The target was a leucine rich repeat variant from Micrococcales, possibly a single domain of the full protein.

Target sequence: MADLAEYADSQLLEDPRTVPLVLRAAESSDDAEVLDNLARCGVTSEVLRKIAHNPAAAEHPLEHLIDLDQRWMTYPVTRRTDLTAEFIDRIARRLTDRTAIFHASSAPRASDETLRYLAGHPSAPPATAEQVAERLGATTMTAA

Starting minibinder, 77 residues: SMTRAERKALKARLLAETREALPRLQRKAGGRDTAEQRQAIIYLKFLIEISGDPKEEPDEEVLRFWAARLARIRRGI

The site was mostly helical. The binder's second helix lay across target Thr99, Phe102, Pro125 and Pro126, reaching an acidic edge at Glu130 and Glu134. The following loop and third helix met a patch formed by target Arg49, Arg71, Trp72 and Tyr75. All structures and binding outcomes here are computational estimates, and none has been measured.

Each variant was built on and compared with the incumbent, the best design up to that point. Substitutions always refer to the binder.

## Variant 1: positions 59 and 65

Asp59Glu + Phe65Arg was predicted to be beneficial, and the variant became the incumbent. In the loop, the longer Glu59 kept the salt bridge to target Arg49 and added a hydrogen bond to target Ser45. In helix 3, Arg65 rested against target Tyr75, which the phenylalanine had only grazed. Either substitution could have supplied the gain.

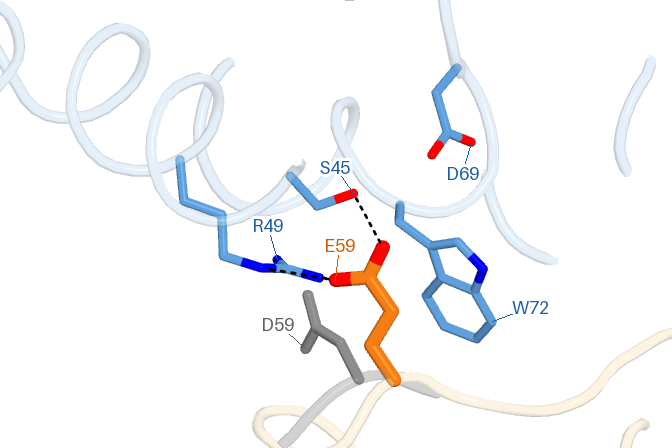
Asp59Glu with target Ser45, Arg49, Asp69 and Trp72, showing the old side chain in gray, the new in orange and target residues in blue. The close-ups each come from a single predicted structure, whose polar contacts are dashed; the text goes by what most predictions agree on, which may be fewer bonds.

## Variant 2: position 45

Lys45Asn was expected to reduce affinity sharply and was dropped. Binder Lys45, in helix 2, had formed a salt bridge with target Glu130, and without it the complex could not be modelled reliably. A short, neutral asparagine probably lacked both the reach and the charge for this acidic edge.

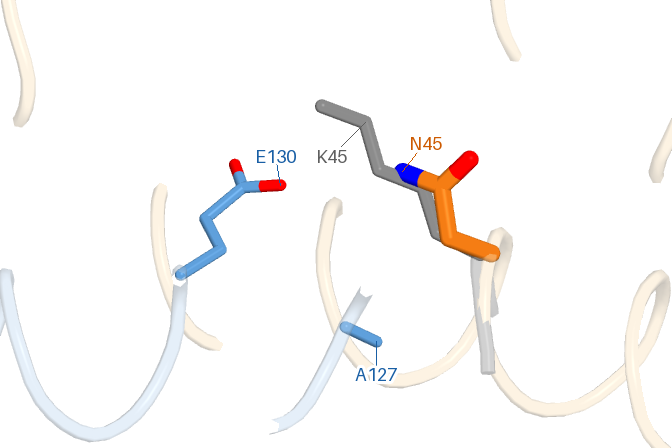
Lys45Asn, laid onto the incumbent's pose, near target Ala127 and Glu130.

## Variant 3: positions 39, 43 and 62

Gln39Asn + Tyr43Thr + Val62Phe was predicted to be strongly deleterious, so the incumbent stood. In helix 2, Gln39 had hydrogen-bonded to target Gln131 and Tyr43 had leaned on target Phe102, while Val62 in helix 3 met target Trp72. No dependable pose emerged. Shortening the first two side chains may have broken contacts, and enlarging the third may have crowded the tryptophan.

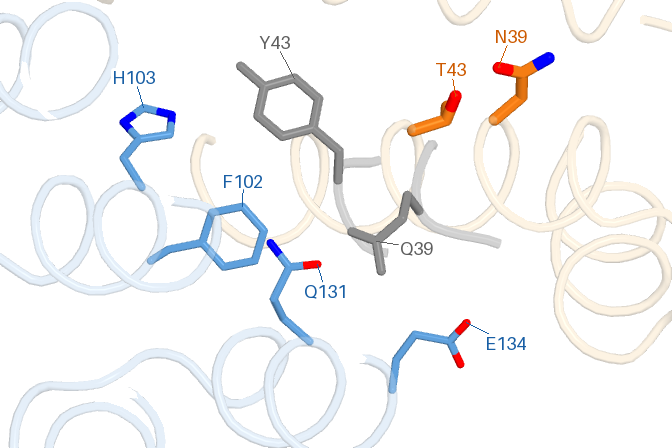
Gln39Asn and Tyr43Thr, overlaid on the incumbent's pose, with target Phe102, His103, Gln131 and Glu134.

## Variant 4: position 61

Glu61Thr was predicted to be neutral and was not kept. This helix 3 position lost its salt bridge to target Arg49, while the backbone of binder Ile50 gained a hydrogen bond to target Arg98. The bridge may have been dispensable because binder Glu59 also paired with target Arg49.

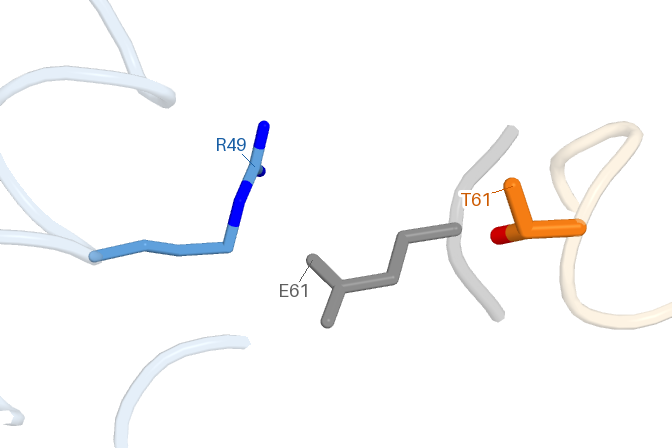
Glu61Thr beside target Arg49.

## Variant 5: positions 46 and 61

Phe46Leu + Glu61Asp was predicted to destabilize the complex severely and was set aside. Binder Phe46 had sat among target Thr99, Phe102, His103 and Pro125, and binder Glu61 had paired with target Arg49. The variant could not be placed with confidence. Since position 61 had tolerated threonine, losing the aromatic ring from helix 2 was the likelier cause.

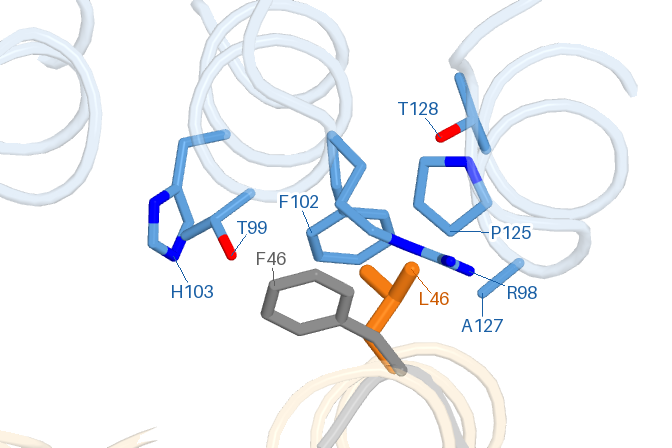
Phe46Leu on the incumbent's pose, with target residues including Thr99, Phe102, His103 and Pro125.

## Variant 6: positions 43 and 46

Tyr43Ile + Phe46Leu was expected to hurt badly, leaving the incumbent unchanged. Both original rings had touched target Phe102, and with aliphatic replacements the binding mode became uncertain. Hydrophobicity alone seemed insufficient here, although the two effects could not be separated.

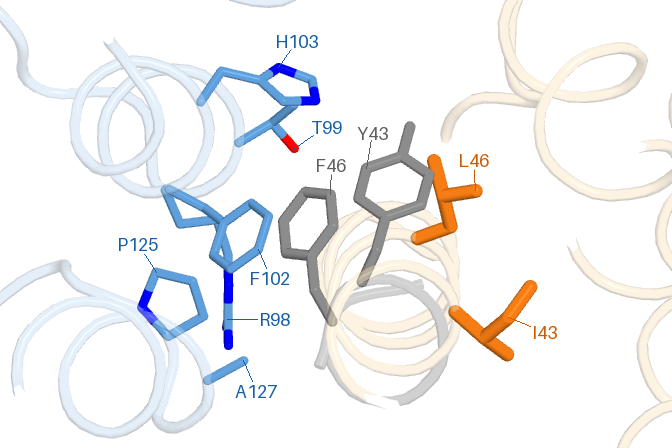
Tyr43Ile and Phe46Leu on the incumbent's pose, around target Thr99, Phe102, His103 and Pro125.

## Variant 7: positions 49 and 68

Glu49Gln + Ala68Arg was expected to enhance affinity, and both substitutions were carried forward. Binder Gln49, in helix 2, retained the glutamate's contacts with target Pro126 and Ala127, including the hydrogen bond to the Ala127 backbone. It also reached target Pro125, and its own backbone hydrogen-bonded to target Arg98. A neutral amide may suit this proline-rich surface better than a charge. Arg68 in helix 3 made no lasting contact, but could have contributed indirectly.

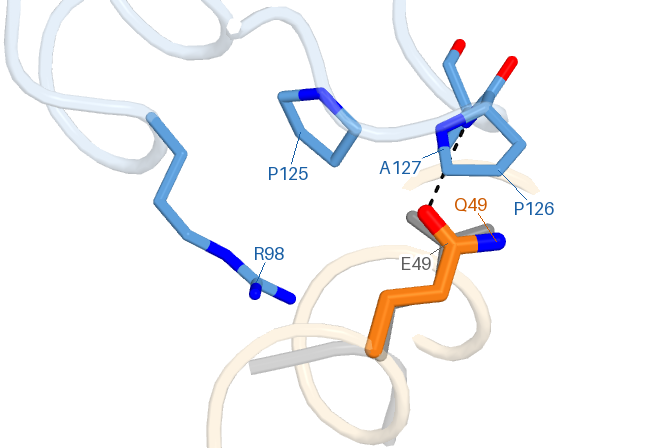
Glu49Gln with target Arg98, Pro125, Pro126 and Ala127.

## Variant 8: positions 43, 46 and 56

Tyr43Glu + Phe46Met + Glu56Ile was predicted to be very harmful and was discarded. It removed both rings that had met target Phe102, along with the salt bridge from binder loop residue Glu56 to target Arg71. With no trustworthy pose, the damage could not be assigned to any one loss.

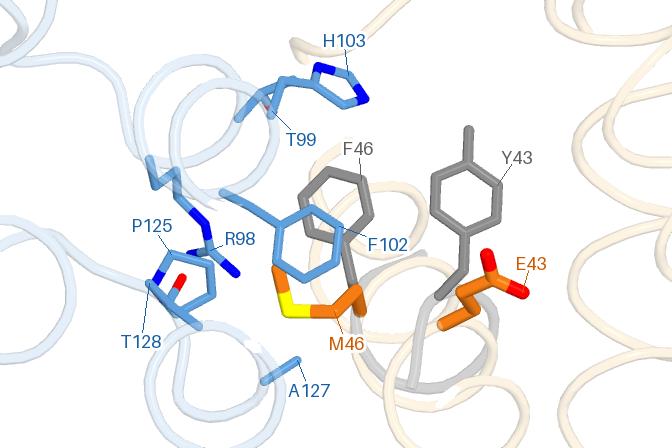
Tyr43Glu and Phe46Met, superimposed on the incumbent's pose, near target Thr99, Phe102, His103 and Pro125.

## Variant 9: positions 35 and 43

Ala35Asn + Tyr43Trp was expected to reduce affinity greatly, and the incumbent remained. Ala35, early in helix 2, had only brushed target Glu134, whereas binder Tyr43 had lain against target Phe102. The variant had no well-defined placement. Tryptophan may have been too bulky despite being aromatic, though the asparagine could also have weakened the helix.

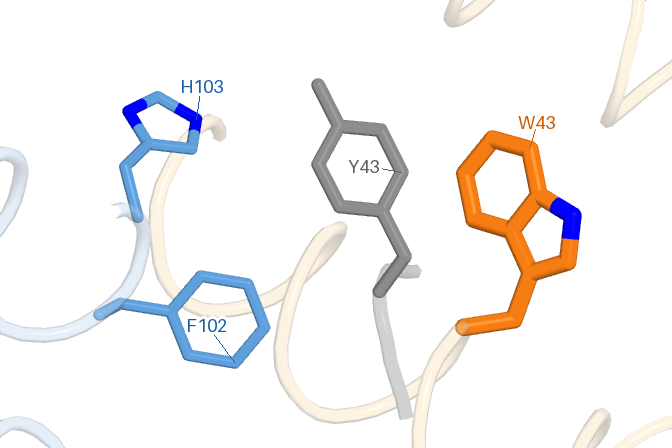
Tyr43Trp on the incumbent's pose, beside target Phe102 and His103.

## Variant 10: positions 50 and 61

Ile50Leu + Glu61Gln was predicted to be deleterious and was not adopted. In helix 2, Leu50 settled against target Thr99, where isoleucine had lightly touched both Arg98 and Thr99. Binder Gln61 hydrogen-bonded to target Arg49, which the glutamate only skimmed in this incumbent. These apparently closer contacts did not explain the decline.

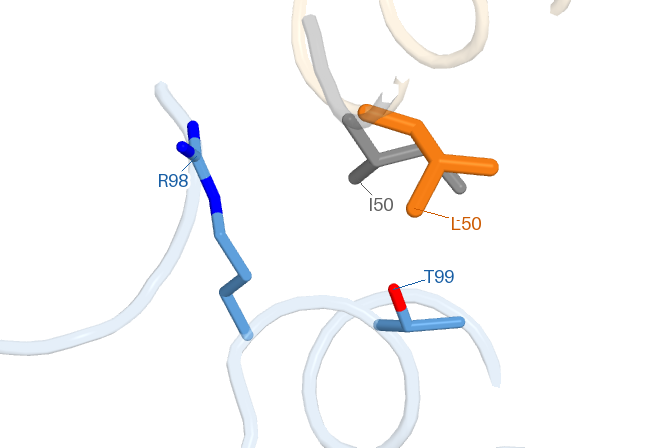
Ile50Leu with target Arg98 and Thr99.

## Variant 11: position 33

Asp33Pro was predicted to stabilize the complex substantially, giving a new incumbent. Neither residue made steady contact with the target from this loop before helix 2. Elsewhere, binder Ile50 gained contact with target Pro125, and binder Glu56 no longer sat near the like charge of target Asp97. The benefit was presumably indirect, perhaps because proline stiffened the loop and helped position the helix.

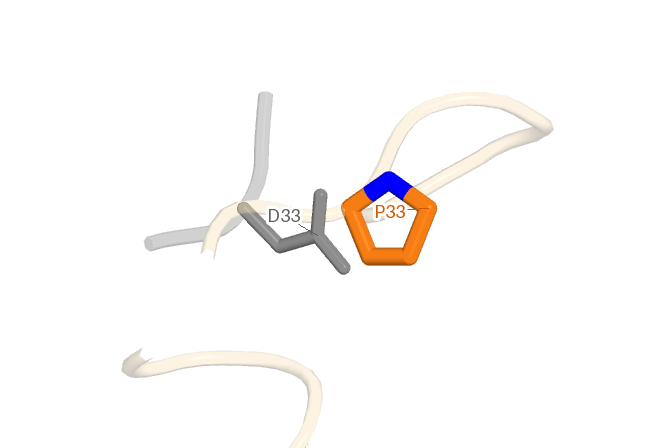
Asp33Pro, with no target residue close enough to be drawn.

## Variant 12: positions 20, 58 and 59

Glu20Asp + Pro58Tyr + Glu59Pro was expected to help, and all three entered the incumbent. Binder Tyr58 kept the loop's contact with target Trp72, and Pro59 joined it there. Position 59 gave up its bonds to target Ser45 and Arg49, but also shed a negative charge near target Asp69. Covering the tryptophan and relieving repulsion may have outweighed the lost bonds, though no substitution was tested alone. Position 20, in helix 1, had no steady target contact before or after.

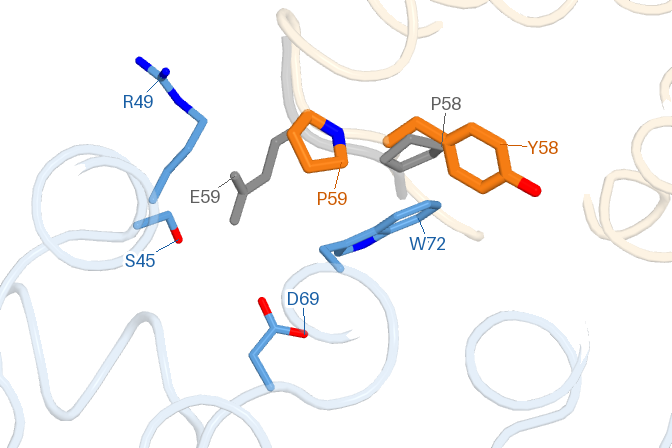
Pro58Tyr and Glu59Pro with target Ser45, Arg49, Asp69 and Trp72.

## Variant 13: positions 45, 46 and 57

Lys45Thr + Phe46His + Glu57Asp was predicted to be highly deleterious and went no further. Threonine could not replace the salt bridge to target Glu130, and histidine offered a smaller, more polar ring to the surface around target Phe102. Binder Glu57 had merely grazed target Trp72, so the helix 2 substitutions were the likelier causes, although there was no reliable pose to inspect.

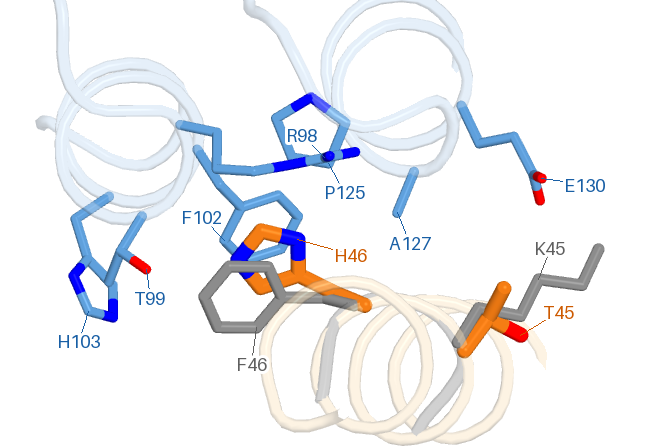
Lys45Thr and Phe46His on the incumbent's pose, near target Thr99, Phe102, His103, Pro125 and Glu130.

## Variant 14: positions 49 and 59

Gln49Phe + Pro59Val was expected to hurt considerably, so the incumbent was retained. Binder Phe49 still touched target Pro125 and Pro126 but, having no amide, lost the hydrogen bond to the Ala127 backbone. Binder Val59 scarcely reached target Trp72, and binder Lys45 no longer packed against target Glu130. Both parts of the interface appeared to loosen.

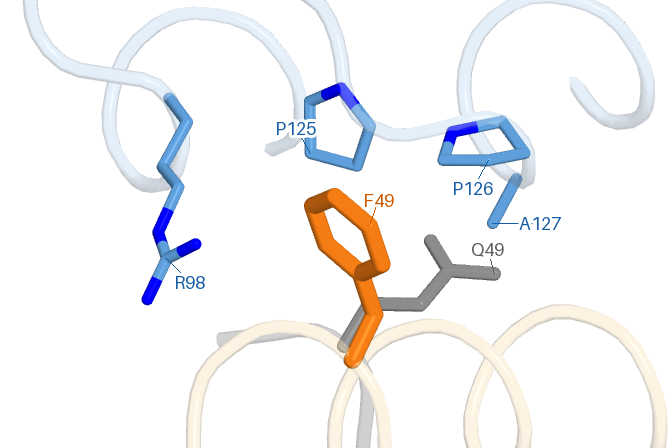
Gln49Phe with target Arg98, Pro125, Pro126 and Ala127.

## Variant 15: position 50

Ile50Phe was predicted to destabilize the complex markedly and was rejected. Isoleucine had contacted target Arg98 and Thr99, whereas phenylalanine kept only Arg98. Packing was also lost between binder Lys45 and target Glu130, and between binder Gln49 and target Pro125. The ring may have fitted poorly and unseated its neighbors in helix 2.

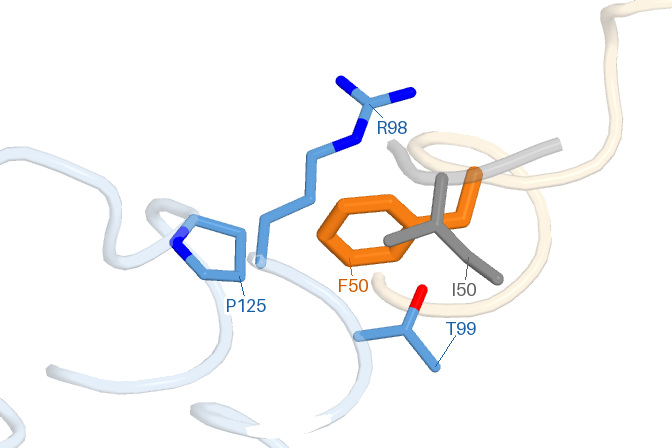
Ile50Phe with target Arg98, Thr99 and Pro125.

## Variant 16: positions 49, 50 and 57

Gln49Met + Ile50Leu + Glu57Ile was predicted to be severely harmful, and the incumbent held. No convincing bound arrangement emerged. Methionine could not reproduce the amide's hydrogen bond to target Ala127, and leucine altered the shape facing target Arg98 and Thr99. Either could have mattered, as could the change at binder Glu57, despite its faint contact with target Trp72.

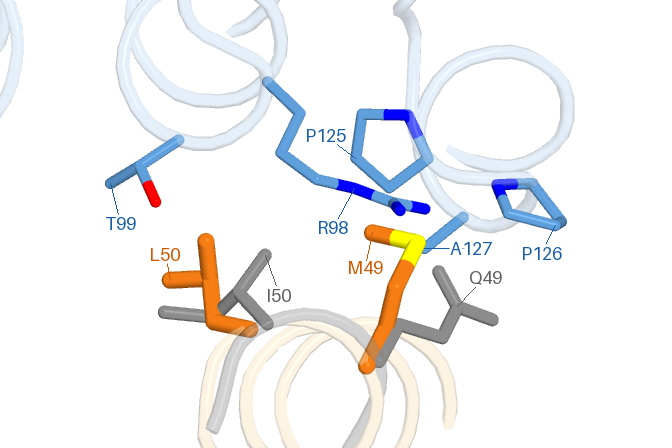
Gln49Met and Ile50Leu on the incumbent's pose, with target Arg98, Thr99, Pro125, Pro126 and Ala127.

## The resulting design

Variant 12 ranked best overall and was predicted to bind far better than the start. It differed from that design by Glu20Asp + Asp33Pro + Glu49Gln + Pro58Tyr + Asp59Pro + Phe65Arg + Ala68Arg.

Final sequence: SMTRAERKALKARLLAETRDALPRLQRKAGGRPTAEQRQAIIYLKFLIQISGDPKEEYPEEVLRRWARRLARIRRGI

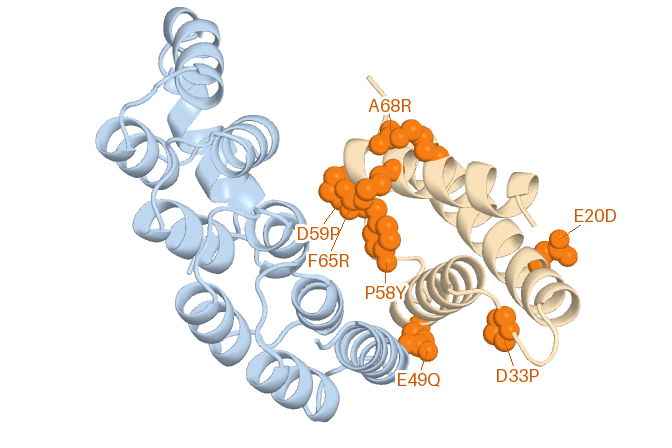
The final complex, with the target pale blue, the binder pale orange and side chains that differ from the start as orange spheres.

## What the predictions favored

Binder helix 2 carried much of the modelled interface. The predictions favored positive charges facing the acidic edge, with Lys45 on target Glu130 and the unvaried Arg38 on target Glu134. Around target Phe102 they favored keeping binder Ile42, Tyr43 and Phe46, although Ile42 was never varied and the rings were only replaced alongside other substitutions. Binder position 49 did best as a neutral amide bonding to the target Ala127 backbone, and position 50 as a beta-branched isoleucine. Proline at binder position 33 gave a large predicted gain without any steady target contact.

At the other patch, the favored arrangement gathered binder Tyr58, Pro59 and Val62 around target Trp72, set binder Arg65 and Arg69 against target Tyr75, and paired binder Glu56 with target Arg71. Individual salt bridges to target Arg49 appeared expendable. On the binder, the predictions argued against removing the charge at 45, replacing the rings at 43 and 46, putting a nonpolar side chain at 49, or adding aromatic bulk at 50.